Designing an antibody Fv against VPS28-1

The target is Arabidopsis thaliana vacuolar protein sorting-associated protein 28 homolog 1 (VPS28-1).

Target sequence: MEVKLWNDKREREMYENFAELYAIIKATEKLEKAYIRDLISPSEYETECQKLIVHFKTLSASLKDMVPNIERFAETYKMDCSAAVYRLVTSGVPATVEHRAAASASTSSSASVVAECVQNFITSMDSLKLNMVAVDQVYPLLSDLSASLNKLSILPPDFEGKIKMKEWLLRLSKMGASDELTEQQARQLHFDLESSYNSFMAALPNAGN

Starting Fv, numbered sequentially along each chain: VH: QVQLVQSGAEVKKPGASVKVSCKASGYTFTTYGINWVRQAPGQGLEWMGWINAYEGYTDYAQKVQGRVTMTADTSTSTAYMDLRSLRSDDTAVYYCARDRGWLPYFGMDVWGQGTTVTVSS VL: DIVMTQTPLSLSVTPGQPASISCKSSQSLLHSDGKTYLYWYLQKPGQPPQLLIYEVSNRFSGVPDRFSGSGSGTDFTLKISRVEAEDVGIYYCMQSIKLPLTFGQGTKVEIK

Backbone model:
Amino acid sequence: MEVKLWNDKREREMYENFAELYAIIKATEKLEKAYIRDLISPSEYETECQKLIVHFKTLSASLKDMVPNIERFAETYKMDCSAAVYRLVTSGVPATVEHRAAASASTSSSASVVAECVQNFITSMDSLKLNMVAVDQVYPLLSDLSASLNKLSILPPDFEGKIKMKEWLLRLSKMGASDELTEQQARQLHFDLESSYNSFMAALPNAGN
Amino acid sequence: QVQLVQSGAEVKKPGASVKVSCKASGYTFTTYGINWVRQAPGQGLEWMGWINAYEGYTDYAQKVQGRVTMTADTSTSTAYMDLRSLRSDDTAVYYCARDRGWLPYFGMDVWGQGTTVTVSS
Amino acid sequence: DIVMTQTPLSLSVTPGQPASISCKSSQSLLHSDGKTYLYWYLQKPGQPPQLLIYEVSNRFSGVPDRFSGSGSGTDFTLKISRVEAEDVGIYYCMQSIKLPLTFGQGTKVEIK
């Protein structure tokens, strides 16, 4: 077995991924600034921002062990990219999508955001009942659920569901895409989803609505 | 099996330079950051800086900024700290220490044995 | 720079008795990522420092469970439930919320 060849390939891949992570954060910052200054149309912005977000998610997952905290990465390299860090790490969606979600909540009440959260809870729990336990099947479901919970401002920042889903997303990010949850992990995830769903329903305003 | 092995003790005069080496073994050198920490006789620990062994980016403590250069040679898995314009208050044991991650924030889990640098006229 | 202040600076303990070391930071060590960047190291006589506790309360690999860390914000504590002869040395807290990394002054623990 050629340990030297494995180490050389791994080292090259990590170097390339580091340079690419730096470039994505810088490009996103420039794109955010161009959007704020009306130098790019909302549709062009949204398309390019979505490409950057997808690429960022793939890359950050592959670098998770070495760069577990993107905010600390940007601070260390003095990137001055707070808009990019917010967009890529905190928001996870383009500003145009974020604005439409806020406007929707404003005009149709919180009901549409609540419905999105409920749908994401149910889809995630049902997928586990159907034994969909591969990381590449589970991660997008929990990501969508986490994003929808973050849209709902009536939930506190330390809401159980936000915390638990973030912990699961971190755990899954350390696994290979085709890896599967064990039976014990799948049972625990199902329990965490049900517990979080019950807490979510209890946190909603009034039982009649 | 993970080790950091440093170069031997040095005696220098004020105004000279010293270059301390730190050879890594037992792990993939480029996947962790290297901190440099010194300890004057009878004193506490003082962080001097950090280097990303992967691409060579550095951050130095203000007190030594301008006098220190940290480098890494990936082909030999060796980090170096070059301290110039030595003064008597640079007399210390100099440690290299691996961070638990690529960035200098996650705790220093492996330390070299230390290199004593004595600066005296 | 963030100033780390340890108390006491010296501690003489009868074997088998508990010891407690306080560390206070001049600024909060809680980062927006939800983690608190506080670490404890032990430097035994004639040895380099070794990591004991990472991120406030997590024992590093091989560290006995008689060592425990606690605290939040700016106030942190390292406890040794029963001090043994091998625990003698100088204990340092360290922050890594901001560069430069800074250490407390050290607490020397000796056996009576």
């Amino acid at each position: 077995m050629e340990v030297k060849l494995w180490n050389d390939k791994r080292e090259r891949e990590m170097y390339e991924n580091f340079a690419e992570l730096y470039a994505i954060i810088k490009a996103t910052e420039k794109l955010e600034k161009a959007y704020i200054r009306d130098l790019i149309s909302p549709s062009e912005y949204e398309t390019e921002c979505q490409k950057l977000i997808v690429h960022f998610k793939t890359l950050s997952a592959s670098l998770k062990d070495m760069v577990p905290n993107i905010e600390r990465f940007a601070e260390t390299y003095k990137m001055d990219c707070s808009a990019a860090v917010y967009r890529l790490v905190t928001s996870g969606v383009p500003a145009t999508v974020e604005h439409r979600a806020a406007a929707s909540a404003s005009t149709s009440s919180s009901a549409s955001v609540v419905a999105e959260c409920v749908q994401n809870f149910i889809t995630s729990m049902d997928s586990l009942k159907l034994n969909m336990v591969a990381v590449d099947q589970v991660y997008p479901l929990l990501s969508d659920l986490s994003a929808s919970l973050n849209k709902l401002s009536i939930l506190p920042p330390d809401f159980e569901g936000k915390i638990k889903m973030k912990e699961w997303l971190l755990r899954l990010s350390k696994m290979g895409a085709s890896d599967e949850l064990t039976e014990q992990q799948a049972r625990q995830l199902h329990f965490d989803l049900e517990s979080s769903y019950n807490s979510f329903m209890a946190a909603l305003p009034n039982a009649g609505n | 099996q993970v080790q950091l092995v440093q170069s031997g003790a040095e005696v220098k005069k004020p105004g000279a330079s010293v270059k301390v080496s730190c050879k890594a073994s037992g792990y993939t050198f480029t996947t962790y950051g290297i901190n440099w920490v010194r300890q004057a006789p009878g004193q506490g620990l003082e962080w001097m800086g950090w280097i990303n062994a992967y691409e060579g980016y550095t951050d130095y403590a203000q007190k030594v900024q301008g006098r220190v250069t940290m480098t890494a040679d990936t082909s030999t898995s060796t980090a170096y700290m070059d301290l110039r314009s030595l003064r008597s208050d640079d007399t210390a044991v100099y440690y290299c220490a691996r961070d638990r991650g690529w960035l200098p924030y996650f705790g220093m889990d492996v330390w070299g044995q230390g290199t004593t640098v004595t600066v005296s006229s | 720079d963030i100033v780390m202040t340890q108390t006491p600076l010296s501690l003489s303990v009868t074997p088998g008795q508990p010891a407690s070391i306080s560390c206070k930071s001049s600024q909060s060590l809680l980062h927006s990522d939800g983690k608190t960047y506080l670490y404890w190291y032990l430097q035994k006589p004639g040895q380099p420092p070794q990591l004991l506790i990472y991120e406030v309360s997590n024992r590093f690999s091989g560290v006995p469970d008689r060592f425990s860390g606690s605290g939040s914000g700016t106030d942190f504590t390292l406890k040794i439930s029963r001090v043994e002869a091998e625990d003698v040395g100088i204990y340092y807290c360290m922050q890594s919320i901001k560069l430069p990394l800074t250490f407390g002054q050290g607490t020397k623990v000796e056996i009576k």

All structures and outcomes here are a model's predictions, plausible but untested by experiment.

Round 1. Q: The starting design has no reliable placement on the target, so its contacts are unknown. Is the VH N52S + VH F106Y + VL S96D variant predicted to bind worse? A: No, the two are comparably poor. The variant cannot be placed reliably either, and the starting design remains the running best.

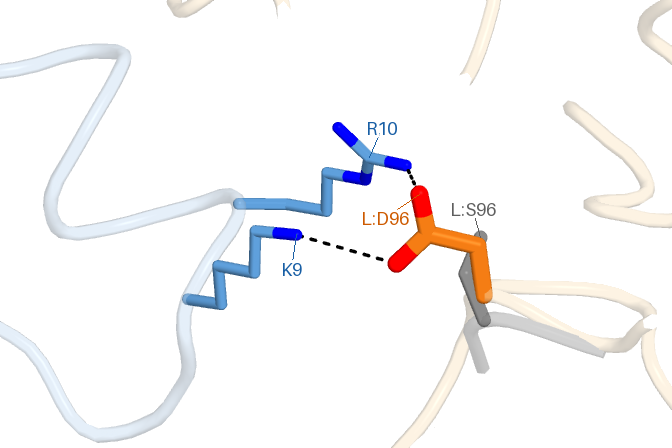
VL S96D near target K9 and R10, with the old binder overlaid on the new pose, the old side chain gray, the new one orange and target residues blue. Dashes in these pictures mark polar contacts in a single prediction; some don't hold up in repeat predictions, and the text doesn't count them.

Round 2. Q: VH T31R + VH W102F replaces residues whose contacts are likewise unknown. Is this variant expected to retain less affinity than the running best? A: No, it is expected to hold more, and both substitutions carry forward. The Fv now has a defined pose, with VH R31 against target M66 and VH F102 against target F18 and M66. Phenylalanine plausibly suits this hydrophobic patch, though neither substitution can be credited alone.

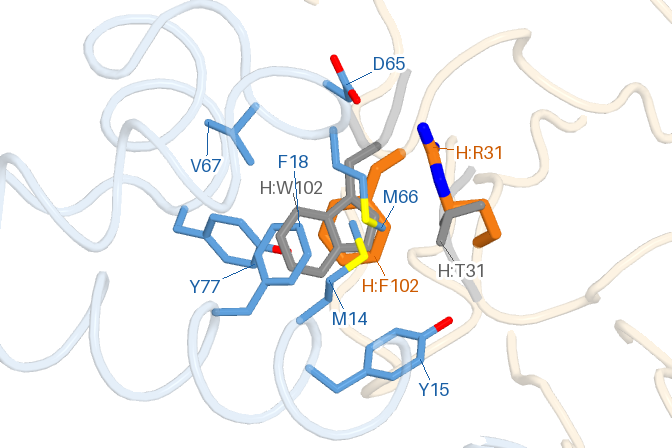
VH T31R + VH W102F with target residues including F18, D65, M66 and Y77.

Round 3. Q: VH N52 hydrogen-bonds to target Y77, and VH F106 grazes target P68. By the model's estimate, does VH N52S + VH F106Y strengthen, weaken or preserve binding? A: Strengthens, by this estimate, and the pair is kept. VH S52 only brushes target Y77, VH Y106 lightly touches target P68 and R72, and VH L103 loses its packing against target Y77. These contacts do not explain the gain. The pair brought no benefit in round 1, so its value seems to depend on the surrounding sequence.

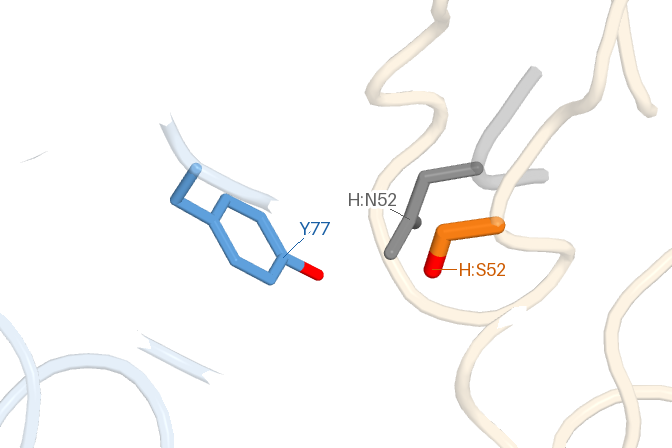
VH N52S beside target Y77.

Round 4. Q: VH R31 now rests against target M14. Is the VH R31V variant predicted to bind worse than the running best? A: Yes, probably worse, so arginine stays. Valine scarcely reaches target M66, and VH E55 loses its packing with target F18, although the VH Y54 backbone gains a hydrogen bond to target Y15. A short, branched side chain may lack the reach this position needs.

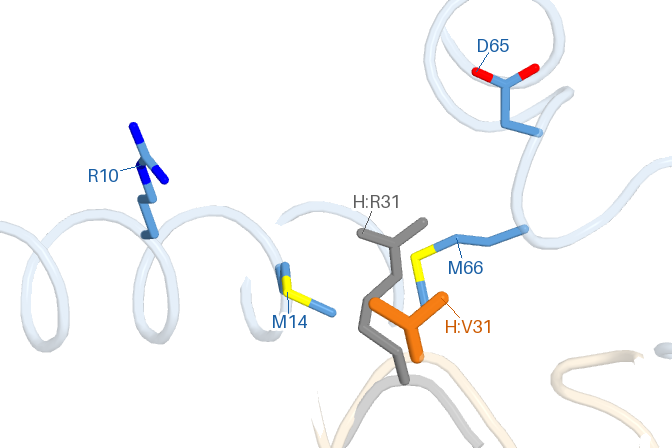
VH R31V with target R10, M14, D65 and M66.

Round 5. Q: VH R31 contacts target M14, while VH E55 lies against target F18 and Y77 and hydrogen-bonds to the latter. Does VH R31T + VH E55N retain less predicted affinity than the running best? A: Yes, it retains less in the model and is dropped. No dependable pose remains. Shortening both side chains may remove support for the interface, but their effects cannot be separated.

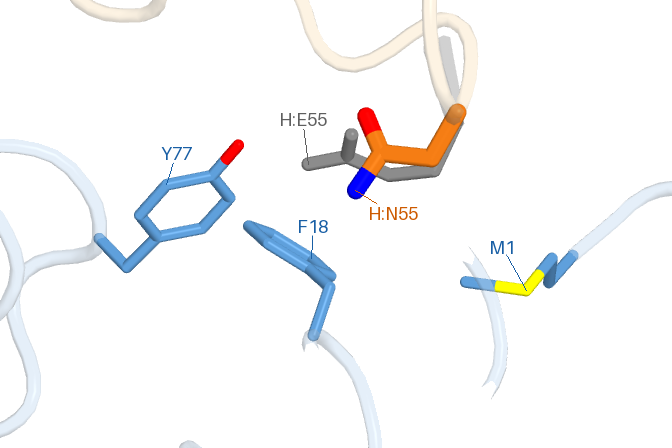
VH E55N with target M1, F18 and Y77.

Round 6. Q: VH Y54 sits against target M14, Y15 and F18 and hydrogen-bonds to the backbone of the first two. Is VH Y54L estimated to strengthen, weaken or preserve binding? A: Strengthen, by this estimate, making it the running best. Leucine keeps those packing partners, adds target W6 and forms a hydrogen bond from its own backbone to target K4. This largely nonpolar patch appears to value a compact hydrophobic fit above tyrosine's hydrogen bonds.

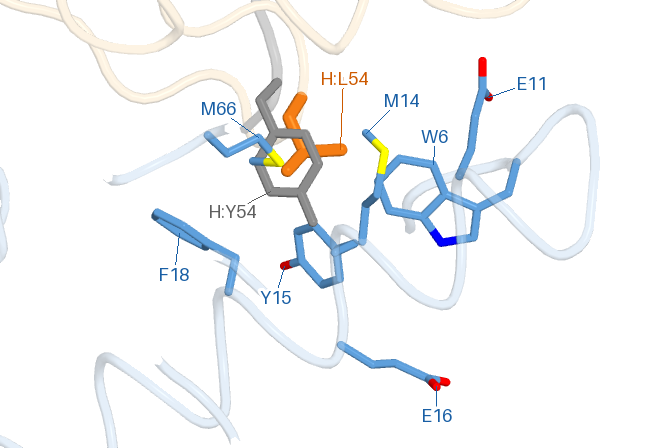
VH Y54L among target residues including W6, M14, Y15 and F18.

Round 7. Q: VH G101 has no persistent target contact, and VL S32 hydrogen-bonds to target E71. Is VH G101N + VL S32R modelled as worse at binding than the running best? A: No, they are comparable, and the running best stands. VH N101 hydrogen-bonds to the target D65 backbone, as does VH R31, and VL R32 forms a salt bridge with target E71. VH F102 gains target Y77, but VH L54 loses target M14, so gains and losses may cancel.

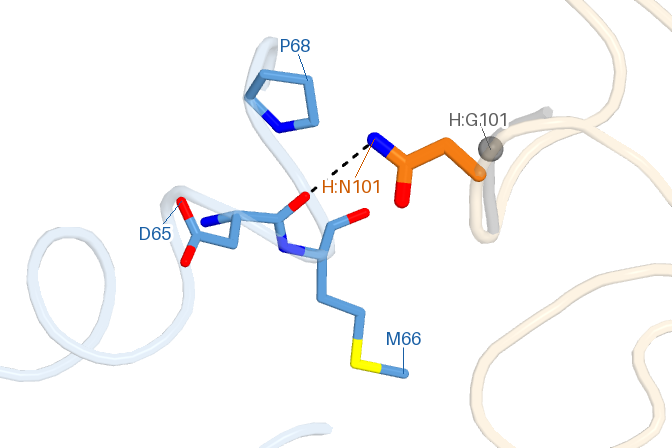
VH G101N with target D65, M66 and P68.

Round 8. Q: VH T30 skims target E11 and M14, while VH G101 has no regular partner. Is VH T30K + VH G101K expected to retain less affinity than the running best? A: Yes, far less is expected, and the pair is discarded. The model no longer settles on a pose, so no contacts explain the drop. One possibility is that the VH CDR-H3 loop poorly accommodates a long, charged residue at 101.

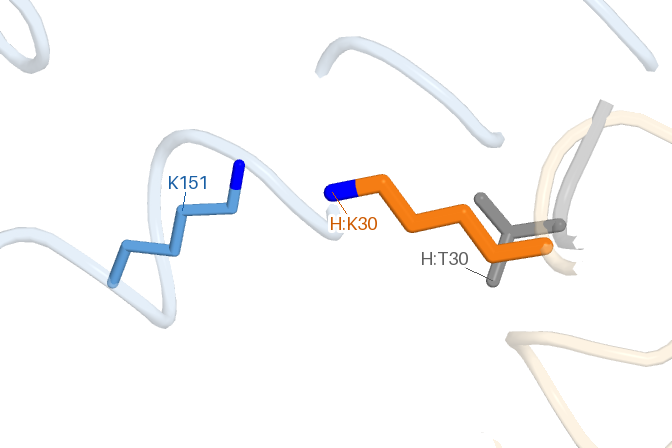
VH T30K near target K151, with the old binder overlaid on the new pose.

Round 9. Q: VL Y37 makes glancing contact with target R72. What is the best estimate for VL Y37E: stronger, weaker or preserved binding? A: Preserved, by this estimate, and tyrosine stays. Glutamate lies against target R72 and forms a salt bridge with it. VH R31 also pairs with target D65 but leaves target M14, and VH S75 meets target K4. The new charge pairs may only repay the cost of shedding their water.

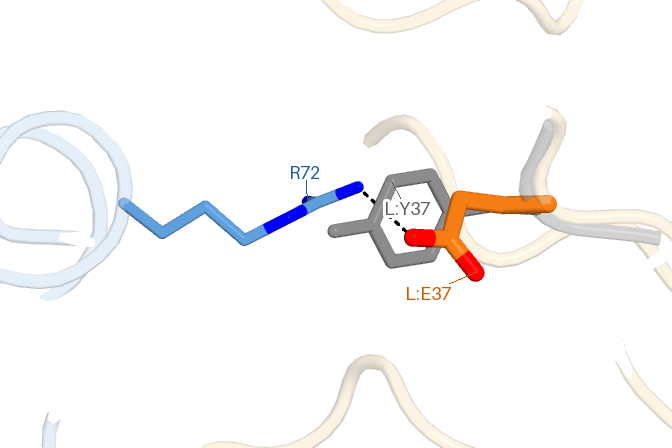
VL Y37E beside target R72.

Round 10. Q: VH E55 contacts target Y15, F18 and Y77, with a hydrogen bond to Y77. Is the VH E55Y variant predicted to bind worse than the running best? A: Yes, worse, so glutamate remains. Tyrosine keeps the same neighbours but hydrogen-bonds instead to the backbone of target Y15 and A19. VH S52 gains a hydrogen bond to target Y77, VH F102 packs against that ring, and VH P104 meets target T76. Glutamate's charge, or its own bond to target Y77, may matter more than these additions.

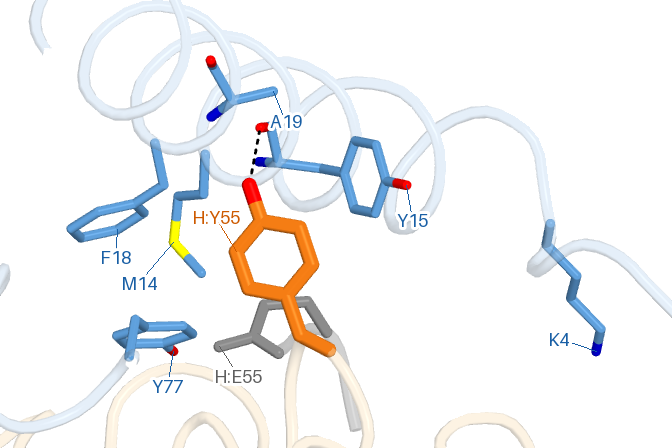
VH E55Y with target residues including Y15, F18, A19 and Y77.

Round 11. Q: VH G56 just reaches target K4. Does the VH G56K variant retain less computed affinity than the running best? A: No, it is computed to hold slightly more and becomes the running best. The lysine finds no lasting partner, while VH L54 gains target E11 and VH R31 loses target M14. The small benefit may be indirect, as the contacts offer no clear cause.

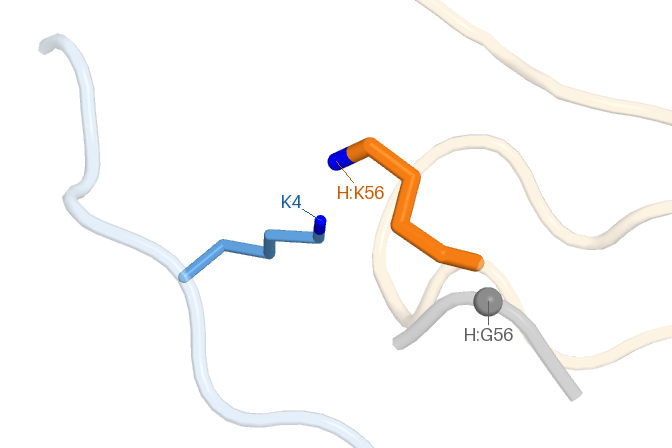
VH G56K near target K4.

Round 12. Q: VH L103 nestles against target R72, F73, T76 and Y77. VL H31 contacts target E71 and R72 and hydrogen-bonds to target E75, and the VL S96 backbone bonds to target R72. Is VH L103V + VL H31N + VL S96D estimated to strengthen, weaken or preserve binding? A: Weaken it greatly, by this estimate, and none is kept. The pose becomes uncertain. All three old residues engage the same target helix, so disturbing that grip is a likely cause, though no single substitution can be blamed.

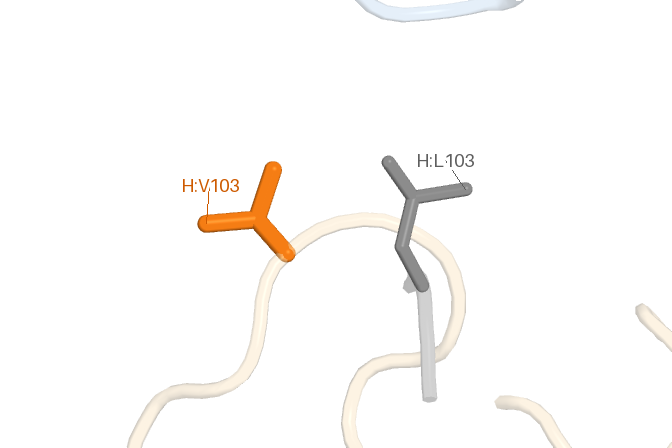
VH L103V, with the old binder overlaid on the new pose and no target residue near enough to draw.

Round 13. Q: VH T30 touches and hydrogen-bonds to target E11, while VH T28 and K56 lack stable contacts. Is VH T28S + VH T30K + VH K56G expected to retain less affinity than the running best? A: No, about the same is expected, so nothing carries forward. VH S28 takes over the hydrogen bond to target E11, which VH K30 only brushes. VH R31 leaves target M66 and nears the like-charged target R10, and VH L54 loses target E11 and M14. The contacts do not show why these losses cost so little.

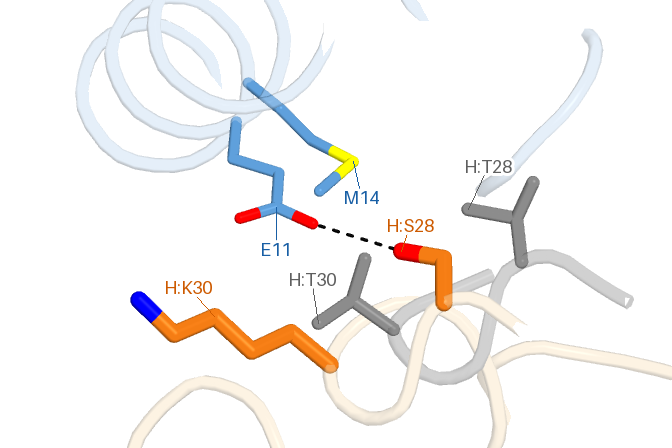
VH T28S + VH T30K with target E11 and M14.

Round 14. Q: VH T30 still bonds to target E11, and VH K56 and G101 have no consistent partners. By the model's estimate, does VH T30R + VH K56G + VH G101N strengthen, weaken or preserve binding? A: Strengthens, by this estimate, giving a new running best. VH R30 forms a salt bridge with target E11, VH N101 hydrogen-bonds to the target D65 backbone, and VH F102 gains target Y77. Meanwhile VH L54 loses target E11, VH L103 loses target Y77, and VL H31 loses its bond to target E75. The new polar contacts may work together, since VH G101N brought no net gain with a different companion in round 7.

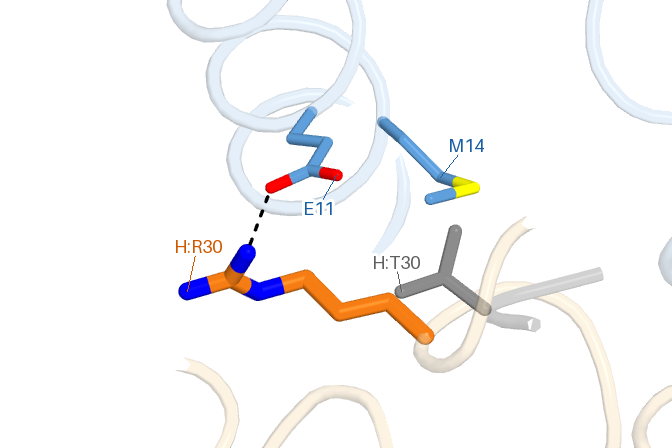
VH T30R with target E11 and M14.

Round 15. Q: VH Y57 leans on target Y77, and VH N101 bonds to the target D65 backbone. Is VH Y57W + VH N101K predicted to bind worse than the running best? A: Yes, far worse, and it is set aside. Both contacts survive, VH W57 adds a hydrogen bond to the target T76 backbone, and VH R30 reaches target W6 and the L5 backbone. VH R31 approaches target R10, which may repel it, but that also occurred without net loss in round 13. The contacts leave the drop unexplained, although VH K101 is a suspect shared with round 8.

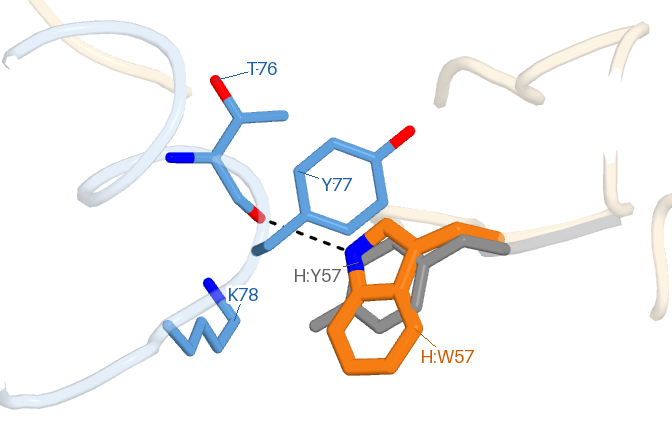
VH Y57W with target T76, Y77 and K78.

Round 16. Q: VH R30 pairs with target E11, VH N101 bonds to the target D65 backbone, and VH V110 makes no sustained contact. Does VH R30K + VH N101G + VH V110Y retain less predicted affinity than the running best? A: Yes, it retains less in the model and is not adopted. VH K30 keeps the salt bridge and packs against target E11, but neither VH G101 nor Y110 engages the target, and VH F102 loses target Y77. Losing the asparagine's hydrogen bond may contribute, though this round does not isolate it.

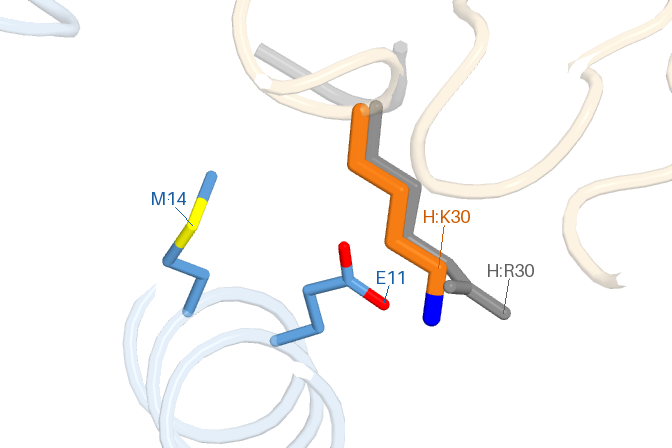
VH R30K with target E11 and M14.

Round 17. Q: VH E55 touches and hydrogen-bonds to target Y77, and VL K98 grazes target R72. What is the best estimate for VH E55F + VL K98W: stronger, weaker or preserved binding? A: Much weaker, by this estimate, so the running best stands. VH F55 lies against target Y15, F18 and Y77, and VL W98 against target E75. VH R30 gains target M14 and the N7 backbone, and VH S52 bonds to target Y77, but VH L54 loses target Y15 and VL S32 loses its bond to target E71. As in round 10, a ring seems a poor replacement for VH E55, though the tryptophan may share the blame.

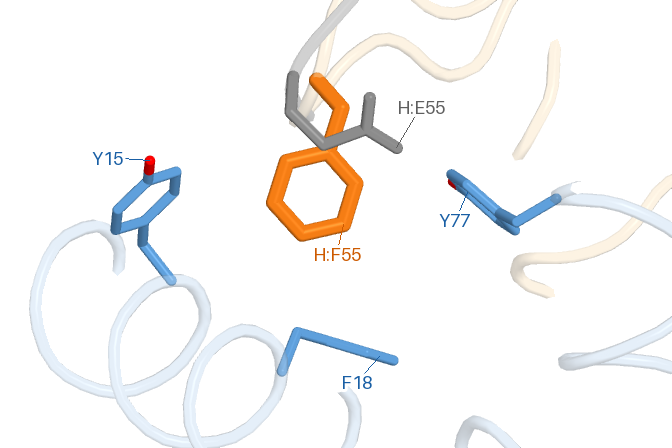
VH E55F with target Y15, F18 and Y77.

The overall best is the round 14 design, predicted to bind far better than the start. It carries VH T30R + T31R + N52S + Y54L + G101N + W102F + F106Y, with VH 56 back to glycine and VL unchanged.

Final Fv: VH: QVQLVQSGAEVKKPGASVKVSCKASGYTFRRYGINWVRQAPGQGLEWMGWISALEGYTDYAQKVQGRVTMTADTSTSTAYMDLRSLRSDDTAVYYCARDRNFLPYYGMDVWGQGTTVTVSS VL: DIVMTQTPLSLSVTPGQPASISCKSSQSLLHSDGKTYLYWYLQKPGQPPQLLIYEVSNRFSGVPDRFSGSGSGTDFTLKISRVEAEDVGIYYCMQSIKLPLTFGQGTKVEIK

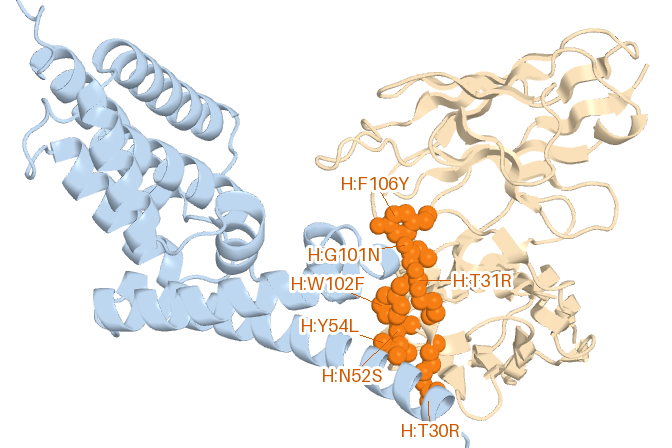
The whole final complex, with the target pale blue, the binder pale orange and side chains that differ from the start as orange spheres.

The predictions favor a hydrophobic core supplied by VH. Leucine at VH 54 covers target Y15 and F18, phenylalanine at VH 102 meets target F18, M66 and Y77, and leucine at VH 103 lies on target R72, F73 and T76. Aromatic residues surround them: VH W50 on target T76, VH Y57 on target Y77, VH Y105 on target R72 and T76, and VH Y106 on target P68.

Around that core, they favor matched polar partners. VH R30 and D59 form salt bridges with target E11 and K78 respectively, and VH E55 hydrogen-bonds to target Y77. VH R31 and N101 bond to the target D65 backbone, with the long arginine also resting on target M66. VL S32 and D33 bond to target E71 and N69 respectively, while VL H31 and the backbones of VL S96 and I97 hold target R72.

The predictions disfavor aromatic rings at VH 55 and, less certainly, short side chains at VH 31. Lysine at VH 101 appears only in much poorer variants, though never alone, and changing VH L103, VL H31 and VL S96 together is similarly costly. Added salt bridges from VL 32 or 37 bring no net gain in the variants tried, so extra contacts alone are a poor guide to predicted affinity.